# Side-chain swaps in a nanobody against a Synechococcales nucleotidyl transferase domain

This site posed a problem of mixed chemistry: aromatic and aliphatic side chains lay among aspartates and arginines, so a binder had to cover greasy surface while accommodating both kinds of charge. The target was a polymerase nucleotidyl transferase domain-containing protein from Synechococcales, possibly one domain of it.

Target sequence: MATLSAIRQERRSLRLAELKQGVRVVLEDHPLGEVWLFGSLARGDWDAFSDVDLLAISASSADARNLADALQSAGLGDDVLALSTDDWQRLRSGDDPYWRVIGAEALRLDTP

Starting nanobody: EVQLVESGGGLVQAGGSLRLSCVASGITISLDNMAWYRQPPGNERDWVATIILKHTRYADSVKGRFTVSRDNAKNTLYLQMNSLEPEDTATYYCWDITNGIWGQGTLVTVSS

Structure prediction before any mutation:
Amino acid sequence: MATLSAIRQERRSLRLAELKQGVRVVLEDHPLGEVWLFGSLARGDWDAFSDVDLLAISASSADARNLADALQSAGLGDDVLALSTDDWQRLRSGDDPYWRVIGAEALRLDTP
Amino acid sequence: EVQLVESGGGLVQAGGSLRLSCVASGITISLDNMAWYRQPPGNERDWVATIILKHTRYADSVKGRFTVSRDNAKNTLYLQMNSLEPEDTATYYCWDITNGIWGQGTLVTVSS
Repeated sequence: MATLSAIRQERRSLRLAELKQGVRVVLEDHPLGEVWLFGSLARGDWDAFSDVDLLAISASSADARNLADALQSAGLGDDVLALSTDDWQRLRSGDDPYWRVIGAEALRLDTP
Repeated sequence: EVQLVESGGGLVQAGGSLRLSCVASGITISLDNMAWYRQPPGNERDWVATIILKHTRYADSVKGRFTVSRDNAKNTLYLQMNSLEPEDTATYYCWDITNGIWGQGTLVTVSS
């Protein structure tokens, strides 16, 4: 009999695989885009009622907003924050305690 | 140019409440990635809270007493401060984290 922890991990892995596949499709139209997951799903304390929070990253803020809109239209994230690559790097390495947590926990979804 | 203007500070007795406002003006601003910081007299600027999309994190010293909210229609970020203590005395700043823009601050003085 599988433990509750093992069942939760399997459901998380399936959810991540679903997100990665959907992100791959969206990125066909956004070839330089990056998509990162943060929040409870990235940390592993996710449940079925938790939000899916995404970062849409591109070279310019405008391209990042276009990617974010595409991700939301595809139903891949409940909320998507758009950032330029430079802003993402600045926030990951900055001093804000919440952004420091995000920088440590974020998982790339745009690579296999 | 984007500007942030805080208001609502003043003198309040310990145990009291204040609501601070941070009004964003200028070219379109997203309130999706914002923070409150405070600077006590003679001290460095301290983190109070950060709101990213629908999620907010708080410094331990204010958790349960302070609440961040926003009204996107009014381009306004709020900090509701309850059960104020003399140690909450500081100039409070809002920060647009994505754009790196700080407000000019509003002074809160909590008397014992």

All structures and effects came from computation, and none was measured experimentally. Residues are numbered sequentially along each chain, without an antibody numbering scheme. Each candidate was built from and compared with the baseline, the best design up to that point.

## The helical face around target Asp96

The first candidate swapped CDR2 threonine 50 to proline and threonine 56 to arginine. Thr50 had hydrogen-bonded to target Asp96 and packed against Tyr98, which binder Thr56 only grazed. The pair was predicted to bind far worse, and no reliable complex emerged. Proline cannot donate that hydrogen bond and may have distorted the backbone, although the arginine could also have contributed.

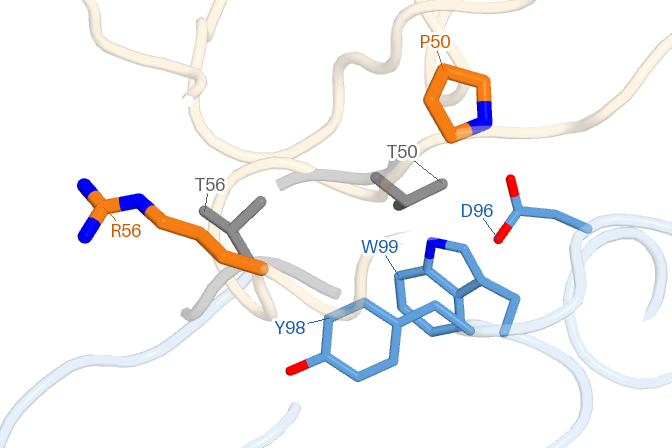
Threonine 50 to proline and threonine 56 to arginine, overlaid on the earlier pose near target Asp96, Tyr98 and Trp99, with old side chains gray, new ones orange and target residues blue. These views use one predicted model apiece and draw its polar contacts as dashes; the discussion ignores those that don't recur across predictions.

In CDR3, isoleucine 97 was swapped to histidine. The isoleucine had packed against target Leu91 and Trp99, with a backbone hydrogen bond to Arg90. This candidate outperformed the starting design in silico and became the baseline. His97 kept those contacts and added packing and a hydrogen bond with target Asp96, while binder Tyr37 lost its bond to that aspartate. A polar ring probably suited this boundary between hydrophobic and acidic surface.

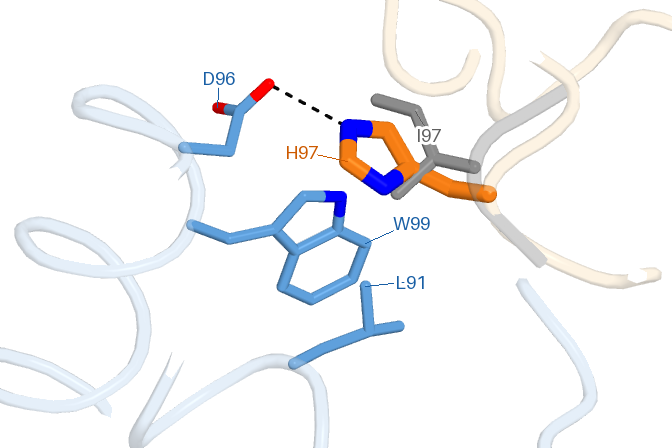
Isoleucine 97 to histidine, beside target Leu91, Asp96 and Trp99.

## CDR2 and the target strand from Asp79 to Leu81

Binder leucine 53, which lay against target Phe38, Asp79, Val80 and Leu81, was swapped to glycine. The change was expected to reduce affinity sharply. Glycine made only a glancing contact with Asp79, and binder Lys54 lost its salt bridge to that residue. The leucine therefore seemed both to cover the patch and to steady its neighbor.

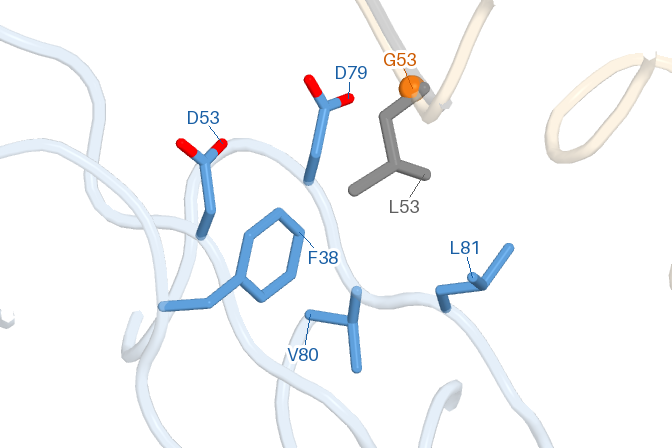
Leucine 53 to glycine, with target Phe38, Asp79, Val80 and Leu81.

Another candidate swapped the same leucine 53 to lysine. It underperformed in silico, though less severely than glycine. Lys53 packed against target Asp79 and Leu81 and hydrogen-bonded to the Val80 backbone, but contact with Phe38 and the salt bridge from binder Lys54 were lost. Its long chain apparently replaced only part of the leucine's packing.

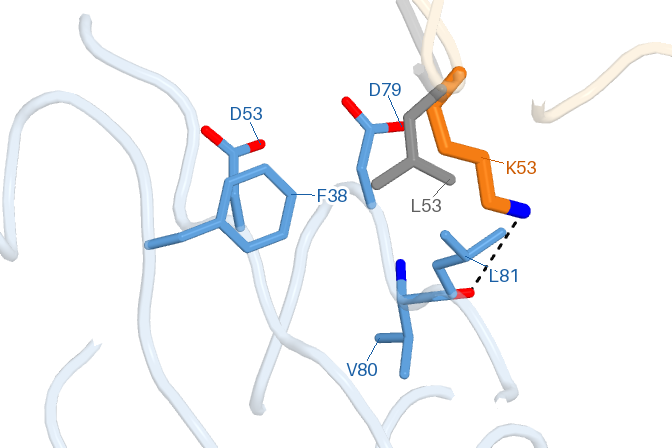
Leucine 53 to lysine, with target Phe38, Asp79, Val80 and Leu81.

Leucine 53 to asparagine was then combined with histidine 55 to tyrosine. Binder His55 had hydrogen-bonded to target Asp53 and rested against Tyr98. The combination was computed to be strongly unfavorable and gave no dependable binding geometry. A polar residue on the hydrophobic patch or a bulkier ring beside the aspartate could each have been responsible.

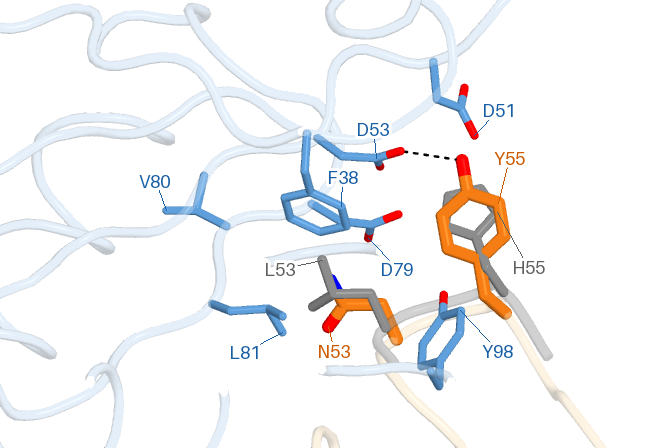
Leucine 53 to asparagine and histidine 55 to tyrosine, near target Phe38, Asp53, Leu81 and Tyr98.

## The hydrophobic surface and its rim

CDR1 aspartate 32, which brushed target Leu81, was swapped to tryptophan, together with histidine 97 to phenylalanine at the contact with target Asp96. The candidate was predicted to bind worse. Trp32 found no consistent partner. Phe97 kept the packing and backbone bond but could not hydrogen-bond to Asp96, which paired with binder Tyr37 again. Losing the histidine's bond was a plausible cause, though it was not isolated.

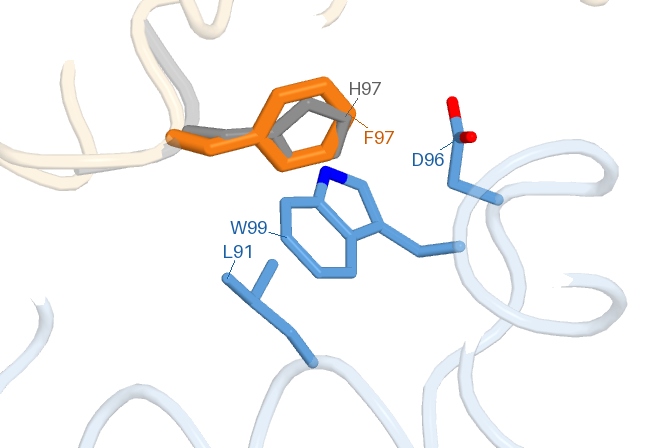
Histidine 97 to phenylalanine, beside target Leu91, Asp96 and Trp99.

The next candidate swapped isoleucine 52 to valine and threonine 98 to leucine. Binder Ile52 had sat among target Phe38, Tyr98, Trp99 and Ile102, while binder Thr98 skimmed Asp87 and Arg90. Predicted binding was essentially unchanged, and the baseline stood. Valine reached the same four residues and leucine remained peripheral, suggesting that the hydrophobic cluster tolerated a slightly smaller side chain.

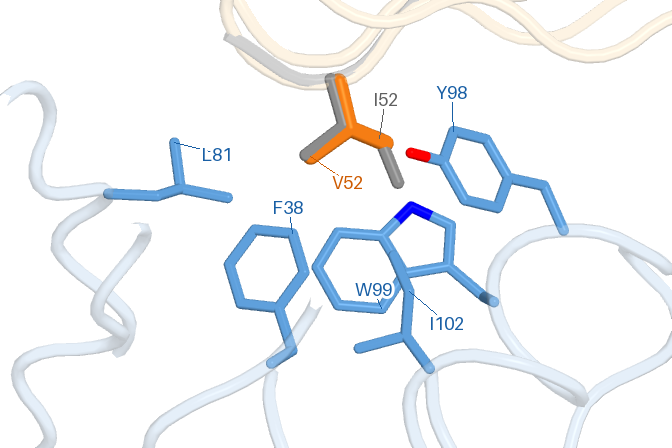
Isoleucine 52 to valine, among target Phe38, Tyr98, Trp99 and Ile102.

Aspartate 32 to glutamate was paired with leucine 53 to glycine, altering two binder residues that touched target Leu81, the first only lightly. This candidate underperformed badly in silico, with no trustworthy placement on the target. The glycine had been very costly alone and was probably sufficient explanation.

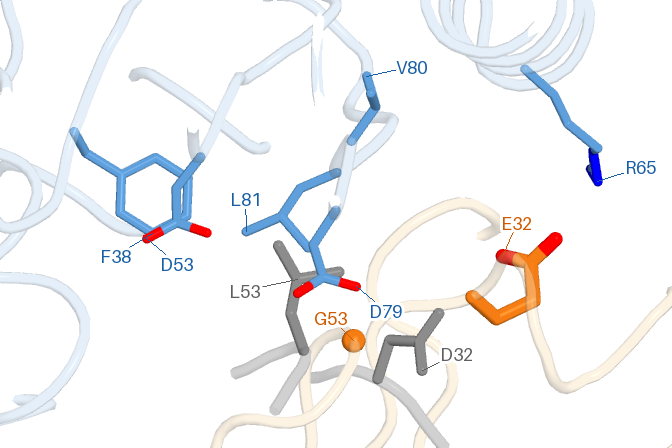
Leucine 53 to glycine and aspartate 32 to glutamate, near target Phe38, Arg65, Asp79 and Leu81.

Isoleucine 52 to valine, in the hydrophobic cluster, returned alongside CDR3 glycine 100 to arginine. The glycine had made no lasting target contact. Together the swaps were expected to enhance affinity, and both entered the baseline. Val52 kept its four partners, and Arg100 packed against target Arg90 despite their like charges. Arginines can stack through their flat guanidinium groups, which may have helped, but neither swap was tested alone.

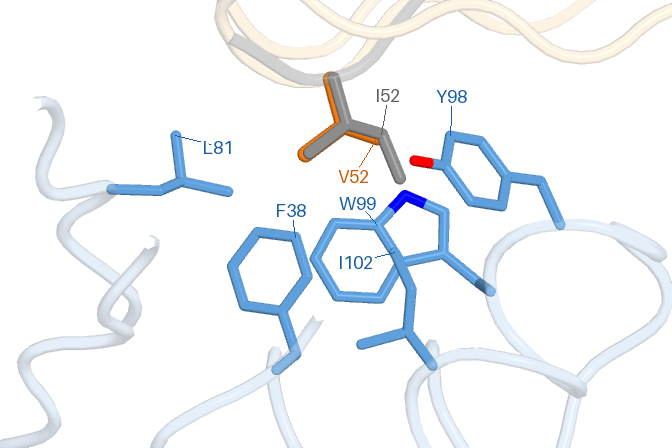
Isoleucine 52 to valine, with target Phe38, Leu81, Tyr98, Trp99 and Ile102.

## CDR3 between target Arg90 and Trp99

Isoleucine 29, a CDR1 residue without steady target contact, was swapped to methionine, and histidine 97, the partner of target Arg90 and Asp96, to tryptophan. The result was computed to be unfavorable. Met29 stayed out of contact. Trp97 packed against target Leu91, Asp96 and Trp99 but lost both hydrogen bonds, perhaps because its larger ring shifted the loop.

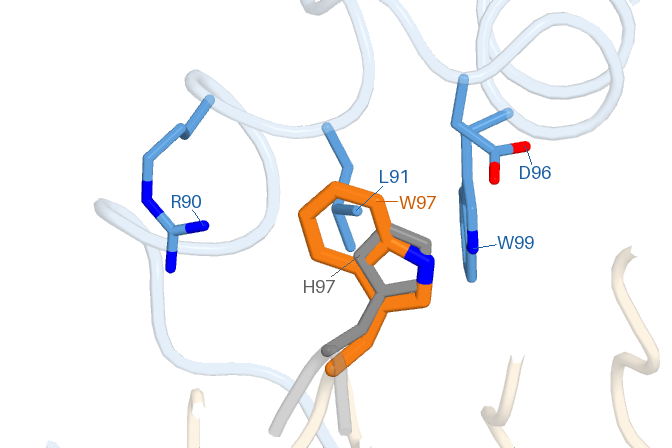
Histidine 97 to tryptophan, with target Arg90, Leu91, Asp96 and Trp99.

Histidine 97 to asparagine came with threonine 28 to serine, at another CDR1 position lacking a regular target partner. Binding was predicted to be much worse, and the complex could not be modelled with confidence. Asparagine can donate hydrogen bonds but offers less surface to target Leu91 and Trp99, so polarity alone was probably insufficient. A contribution from Ser28 was not excluded.

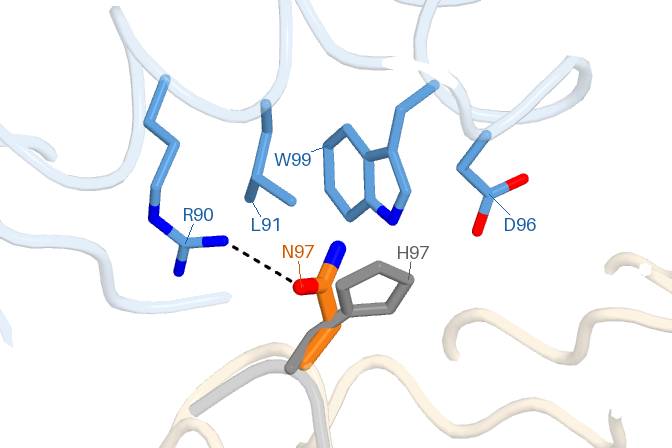
Histidine 97 to asparagine, with target Arg90, Leu91, Asp96 and Trp99.

## The charged edge beside CDR2

One candidate swapped histidine 55 to leucine and arginine 57 to isoleucine. Both original residues had packed against target Tyr98; the histidine also bonded to Asp53, and the arginine lay near the like-charged Arg43. The pair was expected to reduce affinity greatly. Both replacements still touched Tyr98, and Leu55 reached Phe38, but the bond to target Asp53 disappeared. Extra hydrophobic contact apparently did not compensate.

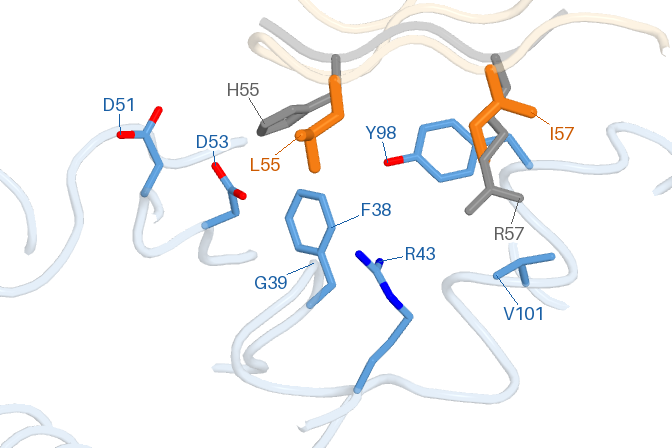
Histidine 55 to leucine and arginine 57 to isoleucine, near target Phe38, Arg43, Asp53 and Tyr98.

Binder lysine 54, which packed against target Asp79 and formed a salt bridge with it, was swapped to serine. This single change was computed to be highly unfavorable and left the binding arrangement uncertain. Short, neutral serine could supply neither the reach nor the charge, implying that the lysine anchored this edge.

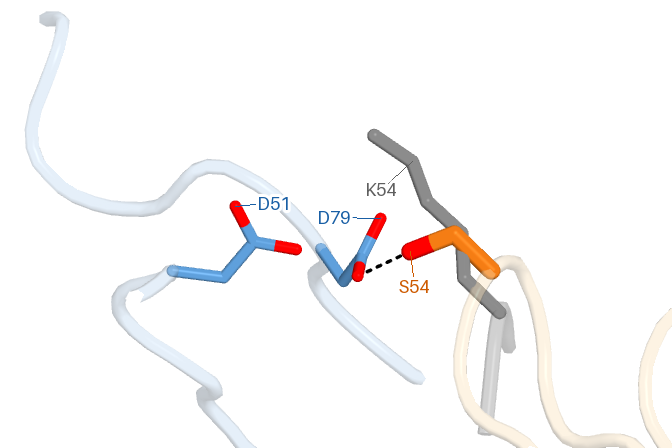
Lysine 54 to serine, near target Asp51 and Asp79.

Leucine 53 to glycine and lysine 54 to leucine together altered the binder's contacts with target Phe38, Asp79 and Leu81. The candidate underperformed by a wide margin in silico. Gly53 barely reached the strand, while Leu54 packed against Asp79 and bonded to it through the backbone, without a salt bridge. Moving the leucine one position along did not appear to replace either original role.

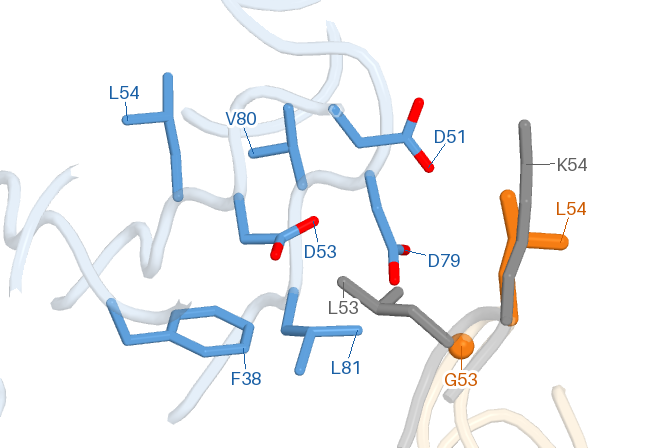
Leucine 53 to glycine and lysine 54 to leucine, with target Phe38, Asp79, Val80 and Leu81.

Binder arginine 57, lying against target Tyr98 and close to Arg43, was swapped to proline. The effect was computed to be neutral, so the arginine was kept. Proline preserved the Tyr98 contact and removed the like-charge pairing, and binder His55 gained contact with target Phe38. This tolerance suggested that position 55 had accounted for more of the loss in the earlier leucine and isoleucine pair.

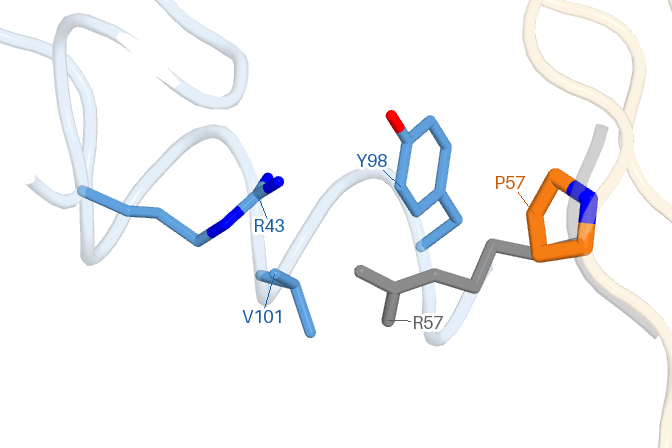
Arginine 57 to proline, with target Arg43, Tyr98 and Val101.

## CDR1 and the flanking basic residues

Isoleucine 29, which had no persistent target contact, was swapped to glutamine. The candidate was predicted to bind about as well as the baseline and was not carried forward. Glutamine also stayed clear of the target, which probably explained the indifference.

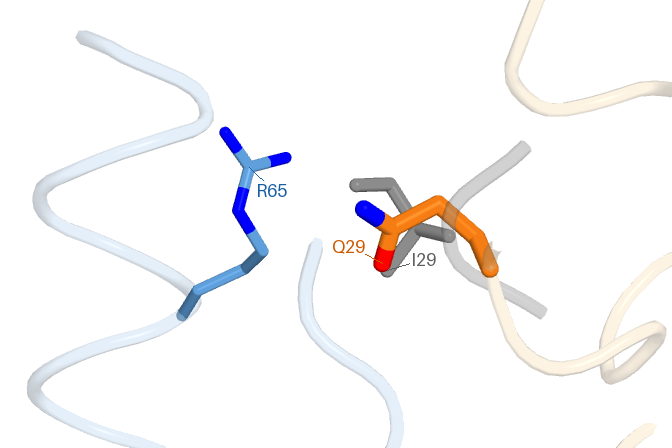
Isoleucine 29 to glutamine, shown with target Arg65.

Lysine 54 to glutamine was combined with arginine 100 to lysine, changing the binder's partners for target Asp79 and Arg90, respectively. Predicted binding was far worse, and no credible complex was obtained. Like serine, glutamine lacked the charge for the salt bridge, a likely cause, though the effect of Lys100 could not be separated.

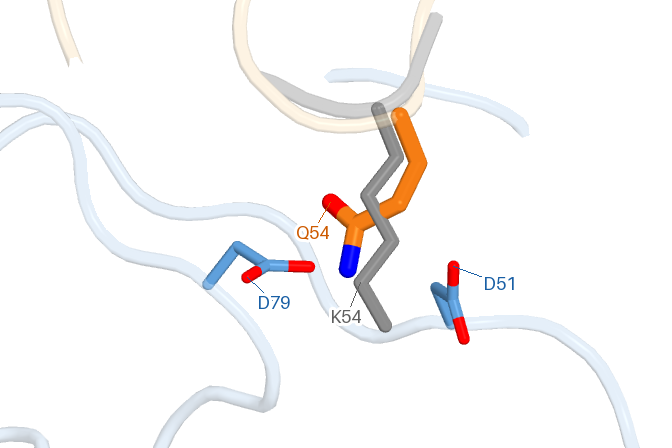
Lysine 54 to glutamine, overlaid on the earlier pose near target Asp51 and Asp79.

## The resulting design

The best design carried isoleucine 52 to valine, isoleucine 97 to histidine and glycine 100 to arginine. It far outperformed the starting nanobody in silico, and its interface was predicted with confidence.

Final nanobody: EVQLVESGGGLVQAGGSLRLSCVASGITISLDNMAWYRQPPGNERDWVATIVLKHTRYADSVKGRFTVSRDNAKNTLYLQMNSLEPEDTATYYCWDHTNRIWGQGTLVTVSS

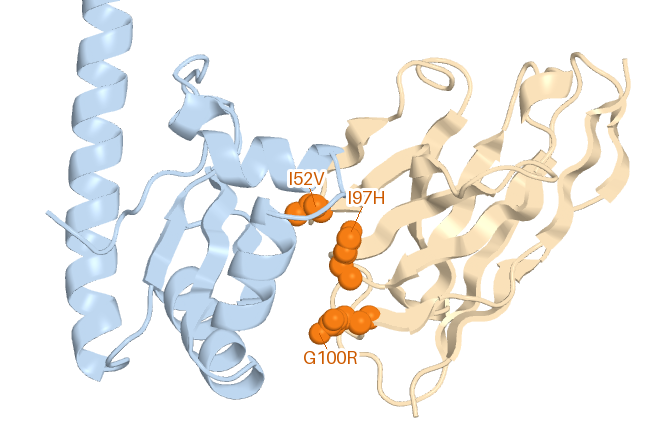
The whole final complex, with the target pale blue, the binder pale orange and side chains that differ from the start as orange spheres.

## What the target asks of a binder

The predictions favored hydrophobic packing bordered by specific partners for the target's aspartates. At the center, binder position 52 accepted valine or isoleucine against target Phe38, Tyr98, Trp99 and Ile102, and position 53 did best with leucine over Phe38 and Leu81. Binder Asn33 and Trp47, never varied, contacted target Trp99 and Pro97, respectively.

Around that center, the models favored binder Lys54 for its salt bridge to target Asp79, and His97 for combining packing on target Leu91 and Trp99 with a hydrogen bond to Asp96. They also supported keeping binder Thr50 for target Asp96, His55 for target Asp53, and Arg100 beside target Arg90, although these were changed only in pairs. Binder positions 29 and 57 tolerated substitution without a predicted gain.

The predictions argued against glycine or polar side chains at binder position 53, neutral ones at 54, and larger aromatics or asparagine at 97. Added hydrophobic surface that cost an aspartate its partner was also disfavored.